# Editing a nanobody against a cupin domain protein

A tryptophan sits just after a pair of prolines, in a loop near the C-terminus of the target, a cupin type-2 domain-containing protein. Its large indole ring belongs to a binding site that also includes leucine, methionine, histidine and several charged residues. The binder is a nanobody (VHH) that meets this site with its three variable loops, CDR1, CDR2 and CDR3.

Target sequence: MAVIKAADAPRFELPGIEFTGLAAPSRGSGGLCTWRISVAPGVDSAPHTLDEDEVFMVTAGALRVTPDGEELSAGDAVVVLAGDPIAVRNAGSEPATAYIAIRAGFTPKMADGTAVDTPPWAR

Starting nanobody: QLQLVESGGGLVQAGGSMRLSCAASGTIFLYVMGWHRQAPGKQRELVAKIVYGSTNYDDSVKGRFTISRDNTKNTVYLQMNSLKVEDTAVYYCAAKNLYMKGDPYWGQGTQVTVSS

This is the structural model for those sequences.
Amino acid sequence: MAVIKAADAPRFELPGIEFTGLAAPSRGSGGLCTWRISVAPGVDSAPHTLDEDEVFMVTAGALRVTPDGEELSAGDAVVVLAGDPIAVRNAGSEPATAYIAIRAGFTPKMADGTAVDTPPWAR
Amino acid sequence: QLQLVESGGGLVQAGGSMRLSCAASGTIFLYVMGWHRQAPGKQRELVAKIVYGSTNYDDSVKGRFTISRDNTKNTVYLQMNSLKVEDTAVYYCAAKNLYMKGDPYWGQGTQVTVSS
């Protein structure tokens, strides 16, 4: 059993997005990765794909997680299939938060086709 | 705004070695970091890039140049070995955020001159 306390969880930042790393191989989860994001108003990220299915579970605010996708509200979840584009957008005036779950060992591919290793919050 | 400052350039004899450094004003963790070069009268060209531990090199420098990064110092390096006169150029550090839209950030460049 591994407990990941939020106060001890590693944090990572992009402009307007904060990541809190939760379950990951380096933190006792061999099969699943989870993390939390907080997305500031006005964020509209560049698209990328993953090689595993990714679940977003929105807990506050409103968030779109695919380029042309439906806006999600607190309590909503979406599955973005492997190979389908992810782009995070908060068009609202308040922060949006979500939890993410995905199989461990996944790798992203950027819009230009560049493959990158597993993100650091998921290692 | 992320600011990039290159250092380590100068004059070096062909066959020699030189190490360039690029100090960033903030966290480079989620950026594709790269070195580009521009010879007189030529277009700026990618030399090497690094994202996390994955590296990519232009064919003309493979086996001779090594890009690396130290995330705790927010610094990227280019180790240049077996230098050739053709490597003479201004070398620019570049940073492109992995997940955010926008143009790369660029440093002001450092001159590398390889003499025969």

All structures and outcomes here are predicted computationally, not measured by experiment. Residues are numbered sequentially along each chain, with no antibody numbering scheme. Every edit is made in the binder, and each variant is compared with the baseline, meaning the best design up to that point.

## 1. K101->M

Replacing binder K101 with methionine is disfavored by the calculation. In the starting design this CDR3 lysine lies along target loop residues D44, S45 and A46 and forms a salt bridge with D44. Methionine is similarly long and flexible but uncharged, so losing the ion pair is the likely cost. The variant has no reliable modelled pose to confirm this, and K101 stays.

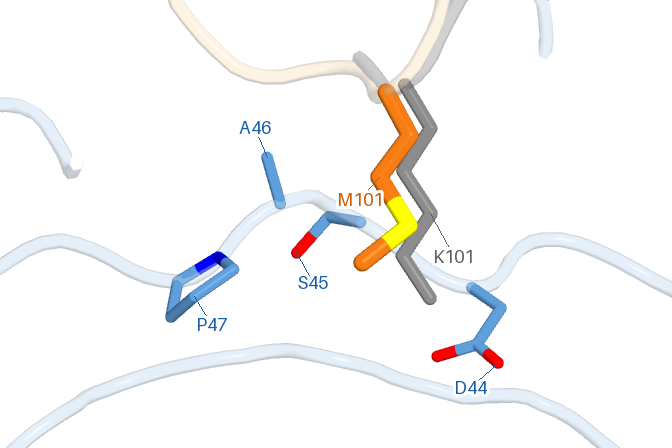
Binder edit K101->M, with the old side chain in gray, the new one in orange and target residues D44, S45, A46 and P47 in blue. Only one of the repeated predictions is pictured each time, with dashes for its possible hydrogen bonds; the text counts only contacts that most of the models share.

## 2. M100->W

The edit M100->W, one position earlier in CDR3, is strongly disfavored. The baseline methionine rests against target L14, P15 and S45. A slender, unbranched side chain can bend to follow such a surface, whereas tryptophan brings a broad, rigid ring system. Poor fit is a reasonable inference, although the new complex cannot be placed with confidence. The methionine is retained.

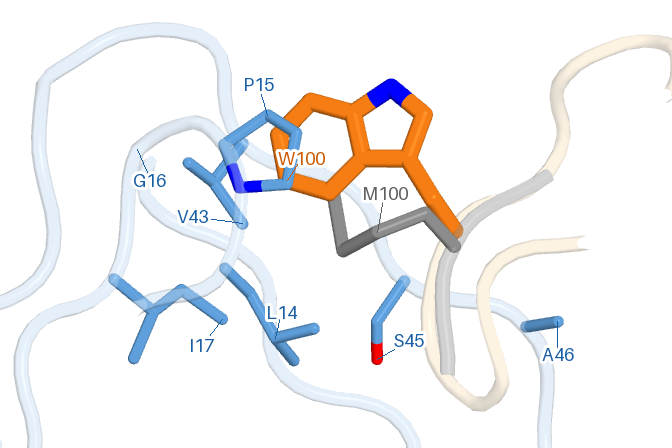
Binder edit M100->W near target L14, P15, I17 and S45.

## 3. Y99->A and M100->L

This variant combines Y99->A with M100->L, and the calculation disfavors it. Binder Y99, in CDR3, touches target L14, H48, M110 and W121, while its backbone hydrogen bonds to the backbone of target A46. Alanine removes the whole ring, and leucine puts a branched shape where methionine meets target L14, P15 and S45. With no dependable structure and both edits made together, the loss cannot be assigned to either. Neither is kept.

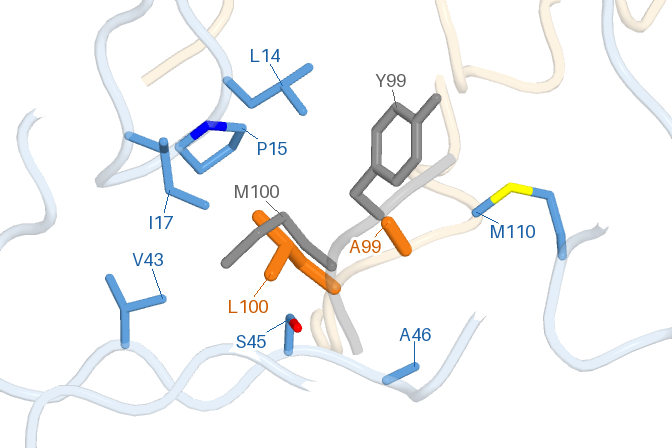
Binder edits Y99->A and M100->L, with target L14, P15, S45, A46 and M110.

## 4. Y52->S and Y99->S

Exchanging both Y52 and Y99 for serine gives a disfavored variant. Binder Y52, in CDR2, lies against target V116, D117 and P120, so the two edits remove aromatic surface from separate parts of the interface. Serine keeps a hydroxyl group but has little reach or nonpolar area. The resulting pose is too uncertain to show which change matters, and the baseline is unchanged.

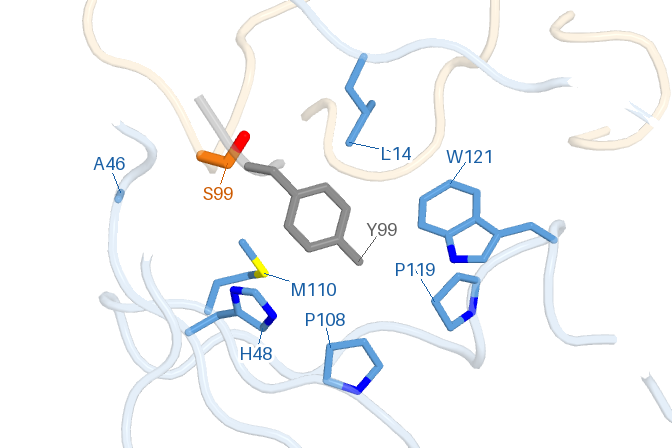
Binder edit Y99->S among target L14, A46, H48, M110 and W121.

## 5. Y99->H

The single edit Y99->H is one the calculation disfavors. Histidine preserves a flat ring, but one that is smaller and more polar than that of tyrosine. It may be a poor partner for the nonpolar target side chains L14, M110 and W121 that surround the original residue. No trustworthy contacts are available for the histidine, so this remains an inference. Y99 stays in place.

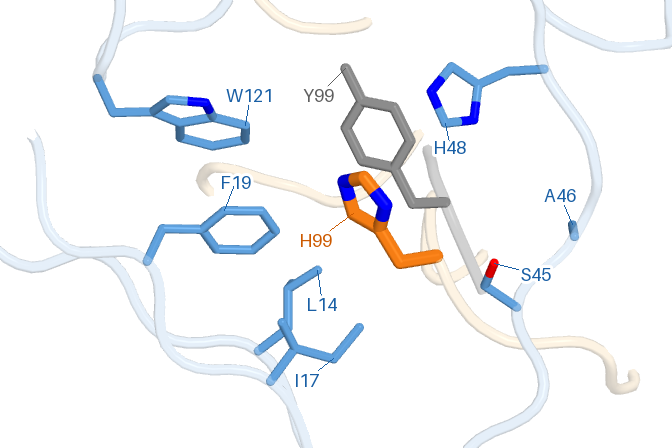
Binder edit Y99->H, with target L14, I17, A46, H48 and W121.

## 6. L98->R and Y99->V

Together, L98->R and Y99->V are disfavored. Binder L98, in CDR3, makes a hydrophobic contact with target M110. Arginine would bring a charge to that nonpolar spot, while valine shortens the neighboring side chain that reaches target L14, H48 and W121. Either change could contribute, and the modelled complex is too doubtful to separate them. The starting design remains the baseline.

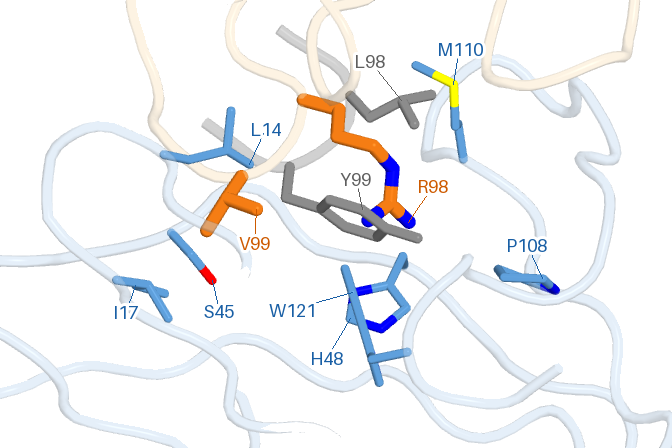
Binder edits L98->R and Y99->V near target L14, H48, P108 and M110.

## 7. F29->G

With F29->G, the calculation registers essentially no change. The CDR1 phenylalanine leans on target F12 and P120, and the glycine that replaces it makes no consistent contact with the target. Since the entire side chain can go without evident penalty, its contacts appear to add little. A residue can touch the target without doing much to hold it. The edit offers no gain and is not adopted.

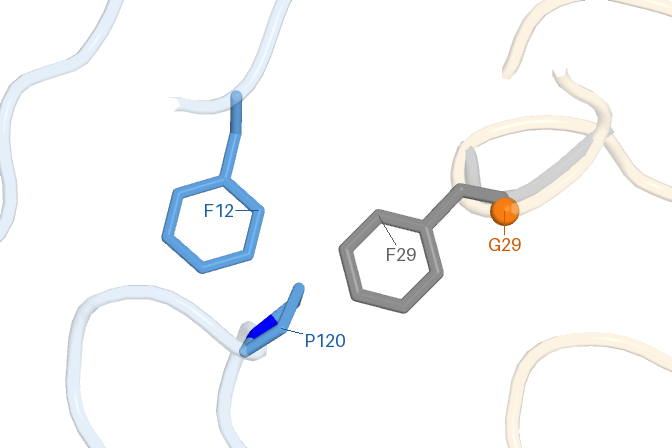
Binder edit F29->G beside target F12 and P120.

## 8. L30->K

Lysine in place of L30 is heavily disfavored. This CDR1 leucine nestles among target L14, P120 and W121, all largely nonpolar. Placing an ammonium group there would mean stripping away its water with no acidic partner to compensate. That probably explains the large loss, though the variant yields no credible pose. The baseline keeps L30.

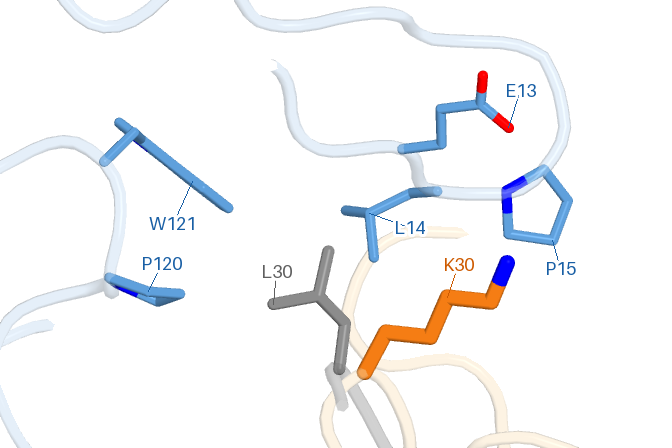
Binder edit L30->K, with target E13, L14, P15, P120 and W121.

## 9. S54->H and M100->F

The pair S54->H and M100->F is disfavored by the calculation. Binder S54, in CDR2, only grazes target D117, whereas M100 is seated against target L14, P15 and S45. Trouble with a rigid phenyl ring would agree with the result for tryptophan at the same position. However, the histidine is not tested alone and the new contacts are uncertain, so the cause stays open. Both edits are dropped.

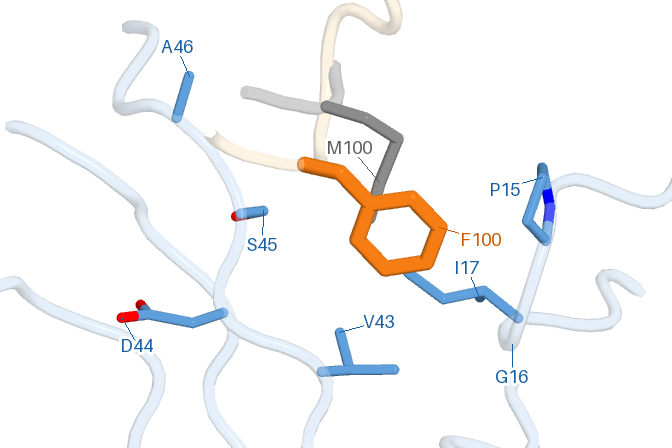
Binder edit M100->F near target P15, I17, V43 and S45.

## 10. L30->I and K101->I

Putting isoleucine at both L30 and K101 is strongly disfavored. The edit at 101 removes the charge that pairs with target D44. The edit at 30 stays hydrophobic but moves the branch point next to the backbone, altering the shape offered to target L14, P120 and W121. The lost salt bridge is a plausible contributor, as in variant 1, but without a reliable pose the size of the drop is unexplained. The baseline stands.

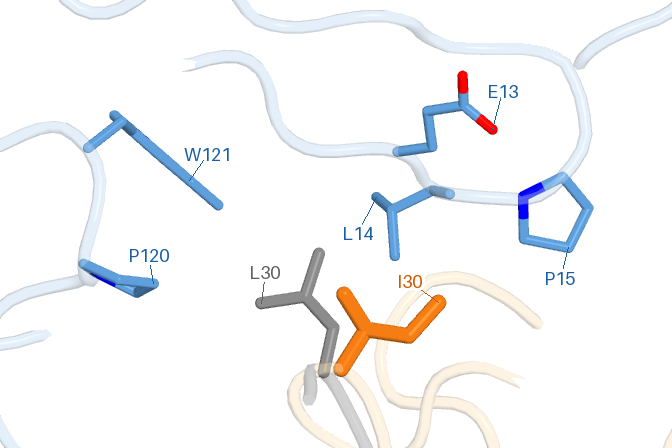
Binder edit L30->I, with the variant laid onto the earlier design's pose beside target L14, P120 and W121.

## 11. Y52->E

The edit Y52->E is favored by the calculation and becomes part of the baseline. Tyrosine at this CDR2 position touches target V116, D117 and P120. Glutamate keeps the contact with V116 but places its negative charge close to that of D117, and elsewhere binder F29 loses touch with target F12. These contacts do not explain the gain, since like charges ordinarily repel. The result does suggest that position 52 has no need of an aromatic ring.

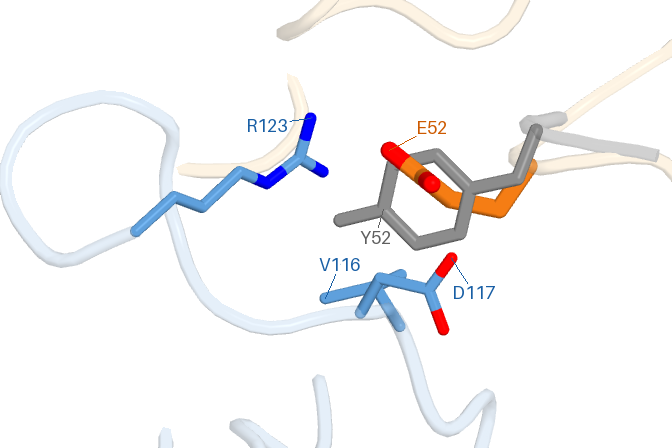
Binder edit Y52->E, with the old binder laid onto the new pose beside target V116, D117 and R123.

## 12. Y99->L

On the baseline carrying E52, Y99->L is neither favored nor disfavored. Leucine preserves the backbone hydrogen bond to target A46 and the contacts with target H48 and M110, and it lies against A46 while giving up target L14. The surroundings also adjust. Binder L30 trades target L14 and W121 for M110 and V116, binder F29 reaches target W121, and binder M100 loses target L14. The gains and losses seem to balance, and Y99 is retained.

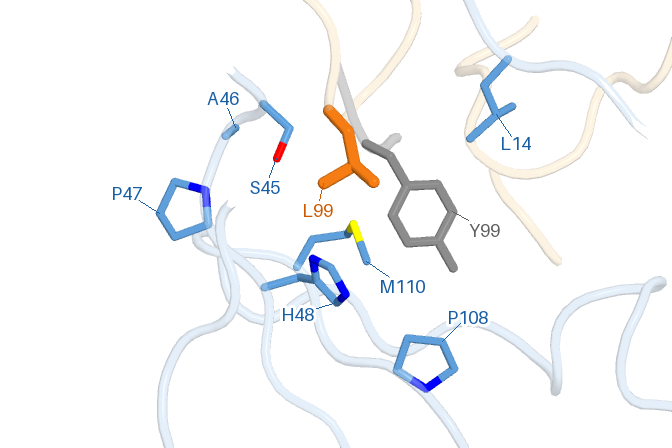
Binder edit Y99->L among target L14, A46, H48 and M110.

## 13. Y99->V

Shortening the same residue with Y99->V leaves the design about level with the baseline. Valine touches target A46 and keeps the backbone hydrogen bond, but no longer reaches target L14, H48 or M110. Binder L30 again leaves target L14 and W121 for M110, binder F29 picks up target V116 and W121, and binder M100 parts from target L14.

A smaller nonpolar residue thus appears sufficient here when the backbone pairing survives. This casts suspicion on the arginine in variant 6, although that variant is built on a different baseline. Tyrosine stays.

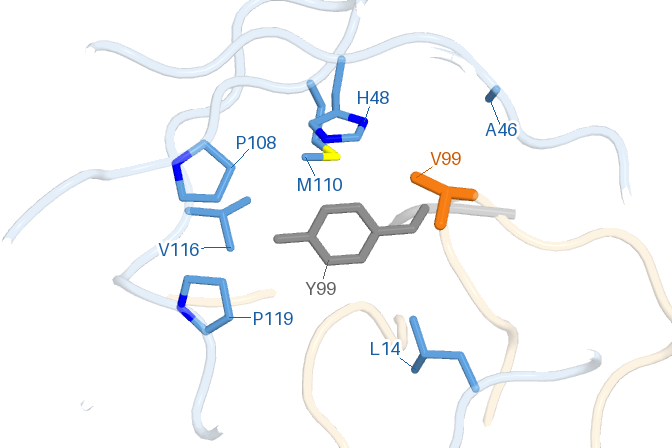
Binder edit Y99->V, with target L14, A46, H48, M110 and V116.

## 14. F29->E

The edit F29->E is favored by the calculation and is carried forward. In the current baseline, the phenylalanine lies against target P120 and R123. Glutamate replaces those contacts with a salt bridge to R123, the last residue of the target chain. The comparison with glycine in variant 7 is useful: simply removing the ring makes little difference there, so the benefit here probably comes from the added charge pairing.

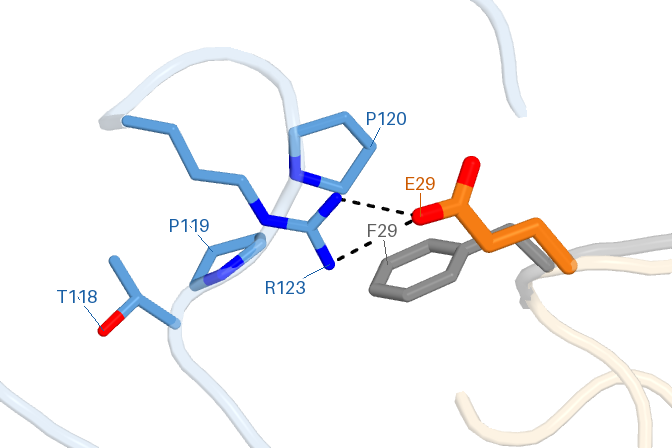
Binder edit F29->E near target T118, P119, P120 and R123.

## 15. E52->S and L98->I

Made together, E52->S and L98->I are favored, and both enter the baseline. Before the edits, binder E52 touches target V116 and D117 and hydrogen bonds to the D117 backbone, with the two acidic side chains close together. Serine keeps the contacts and the hydrogen bond while removing the like charge.

In CDR3, isoleucine meets target M110 and V116 just as leucine does. Target M110 also gains a contact with binder V32 and loses one with binder Y99. Relief of repulsion and a better hydrophobic fit are both plausible, but neither edit is isolated, so the credit belongs to the pair.

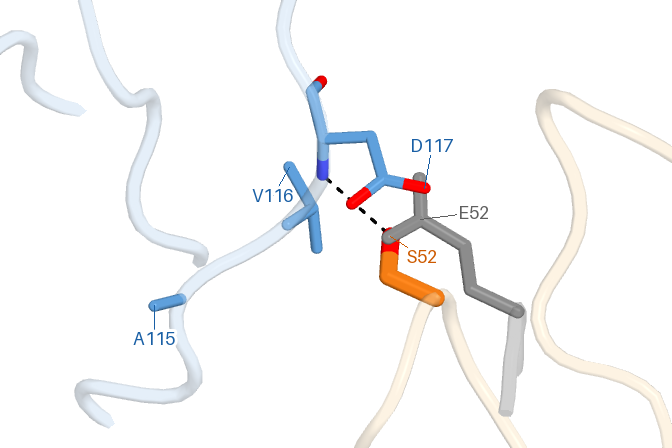
Binder edit E52->S beside target A115, V116 and D117.

## 16. L30->I and S54->Q

Combining L30->I with S54->Q makes no appreciable difference to the calculation. Isoleucine keeps target P120 but loses target W121, which binder Y99 now touches. Glutamine forms a hydrogen bond to the backbone of target A115, where serine only brushes target T114 and A115. The edits may each be neutral or may offset one another. In either case, isoleucine at 30 is tolerated in this setting and cannot be assumed to cause the loss in variant 10. Neither edit is adopted.

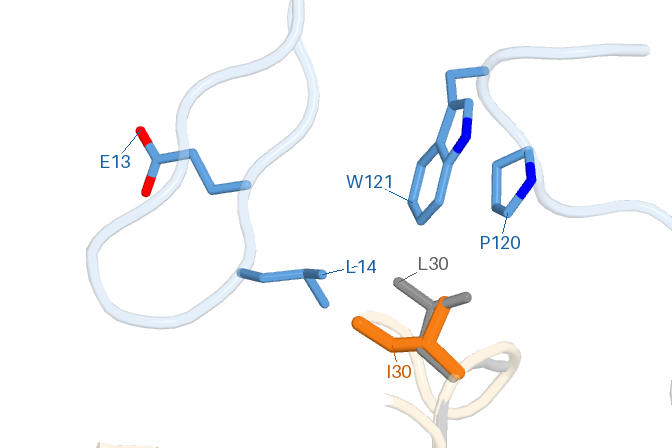
Binder edit L30->I, with target E13, L14, P120 and W121.

## The resulting design

The best design of the series is variant 15, which differs from the start by F29->E, Y52->S and L98->I. The calculation favors it over the starting nanobody by a wide margin, and its interface is predicted with confidence.

Final nanobody: QLQLVESGGGLVQAGGSMRLSCAASGTIELYVMGWHRQAPGKQRELVAKIVSGSTNYDDSVKGRFTISRDNTKNTVYLQMNSLKVEDTAVYYCAAKNIYMKGDPYWGQGTQVTVSS

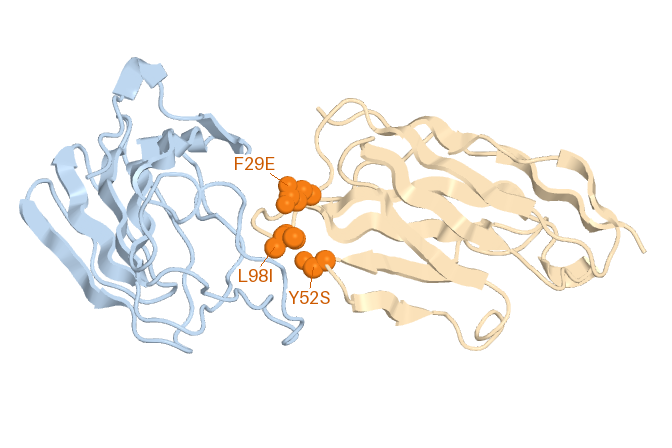
The whole final complex, with the target in pale blue, the binder in pale orange and the side chains that differ from the start as orange spheres.

## What this target wants from a binder

The predictions favor a nonpolar center flanked by complementary charges. In the center, binder L30 covers target P120 and W121, while binder V32, V51 and I98 gather around target M110. For the charges, an acidic residue at binder position 29 pairs with target R123, and lysine at binder position 101 pairs with target D44.

In CDR3, the modelled interface holds the backbone of position 99 against that of target A46. Tyrosine serves there, and leucine or valine does about as well in a design carrying E52. Position 100 is best served, among the residues tried, by flexible methionine against target L14, P15 and S45. In CDR2, a small neutral serine at 52 is enough to touch target V116 and hydrogen bond to the backbone of target D117.

The predictions argue against lysine at binder position 30, histidine at 99, a bulky ring such as tryptophan at 100 and loss of the positive charge at 101. Arginine at 98 and alanine or serine at 99 also call for caution, although each appears only alongside another edit.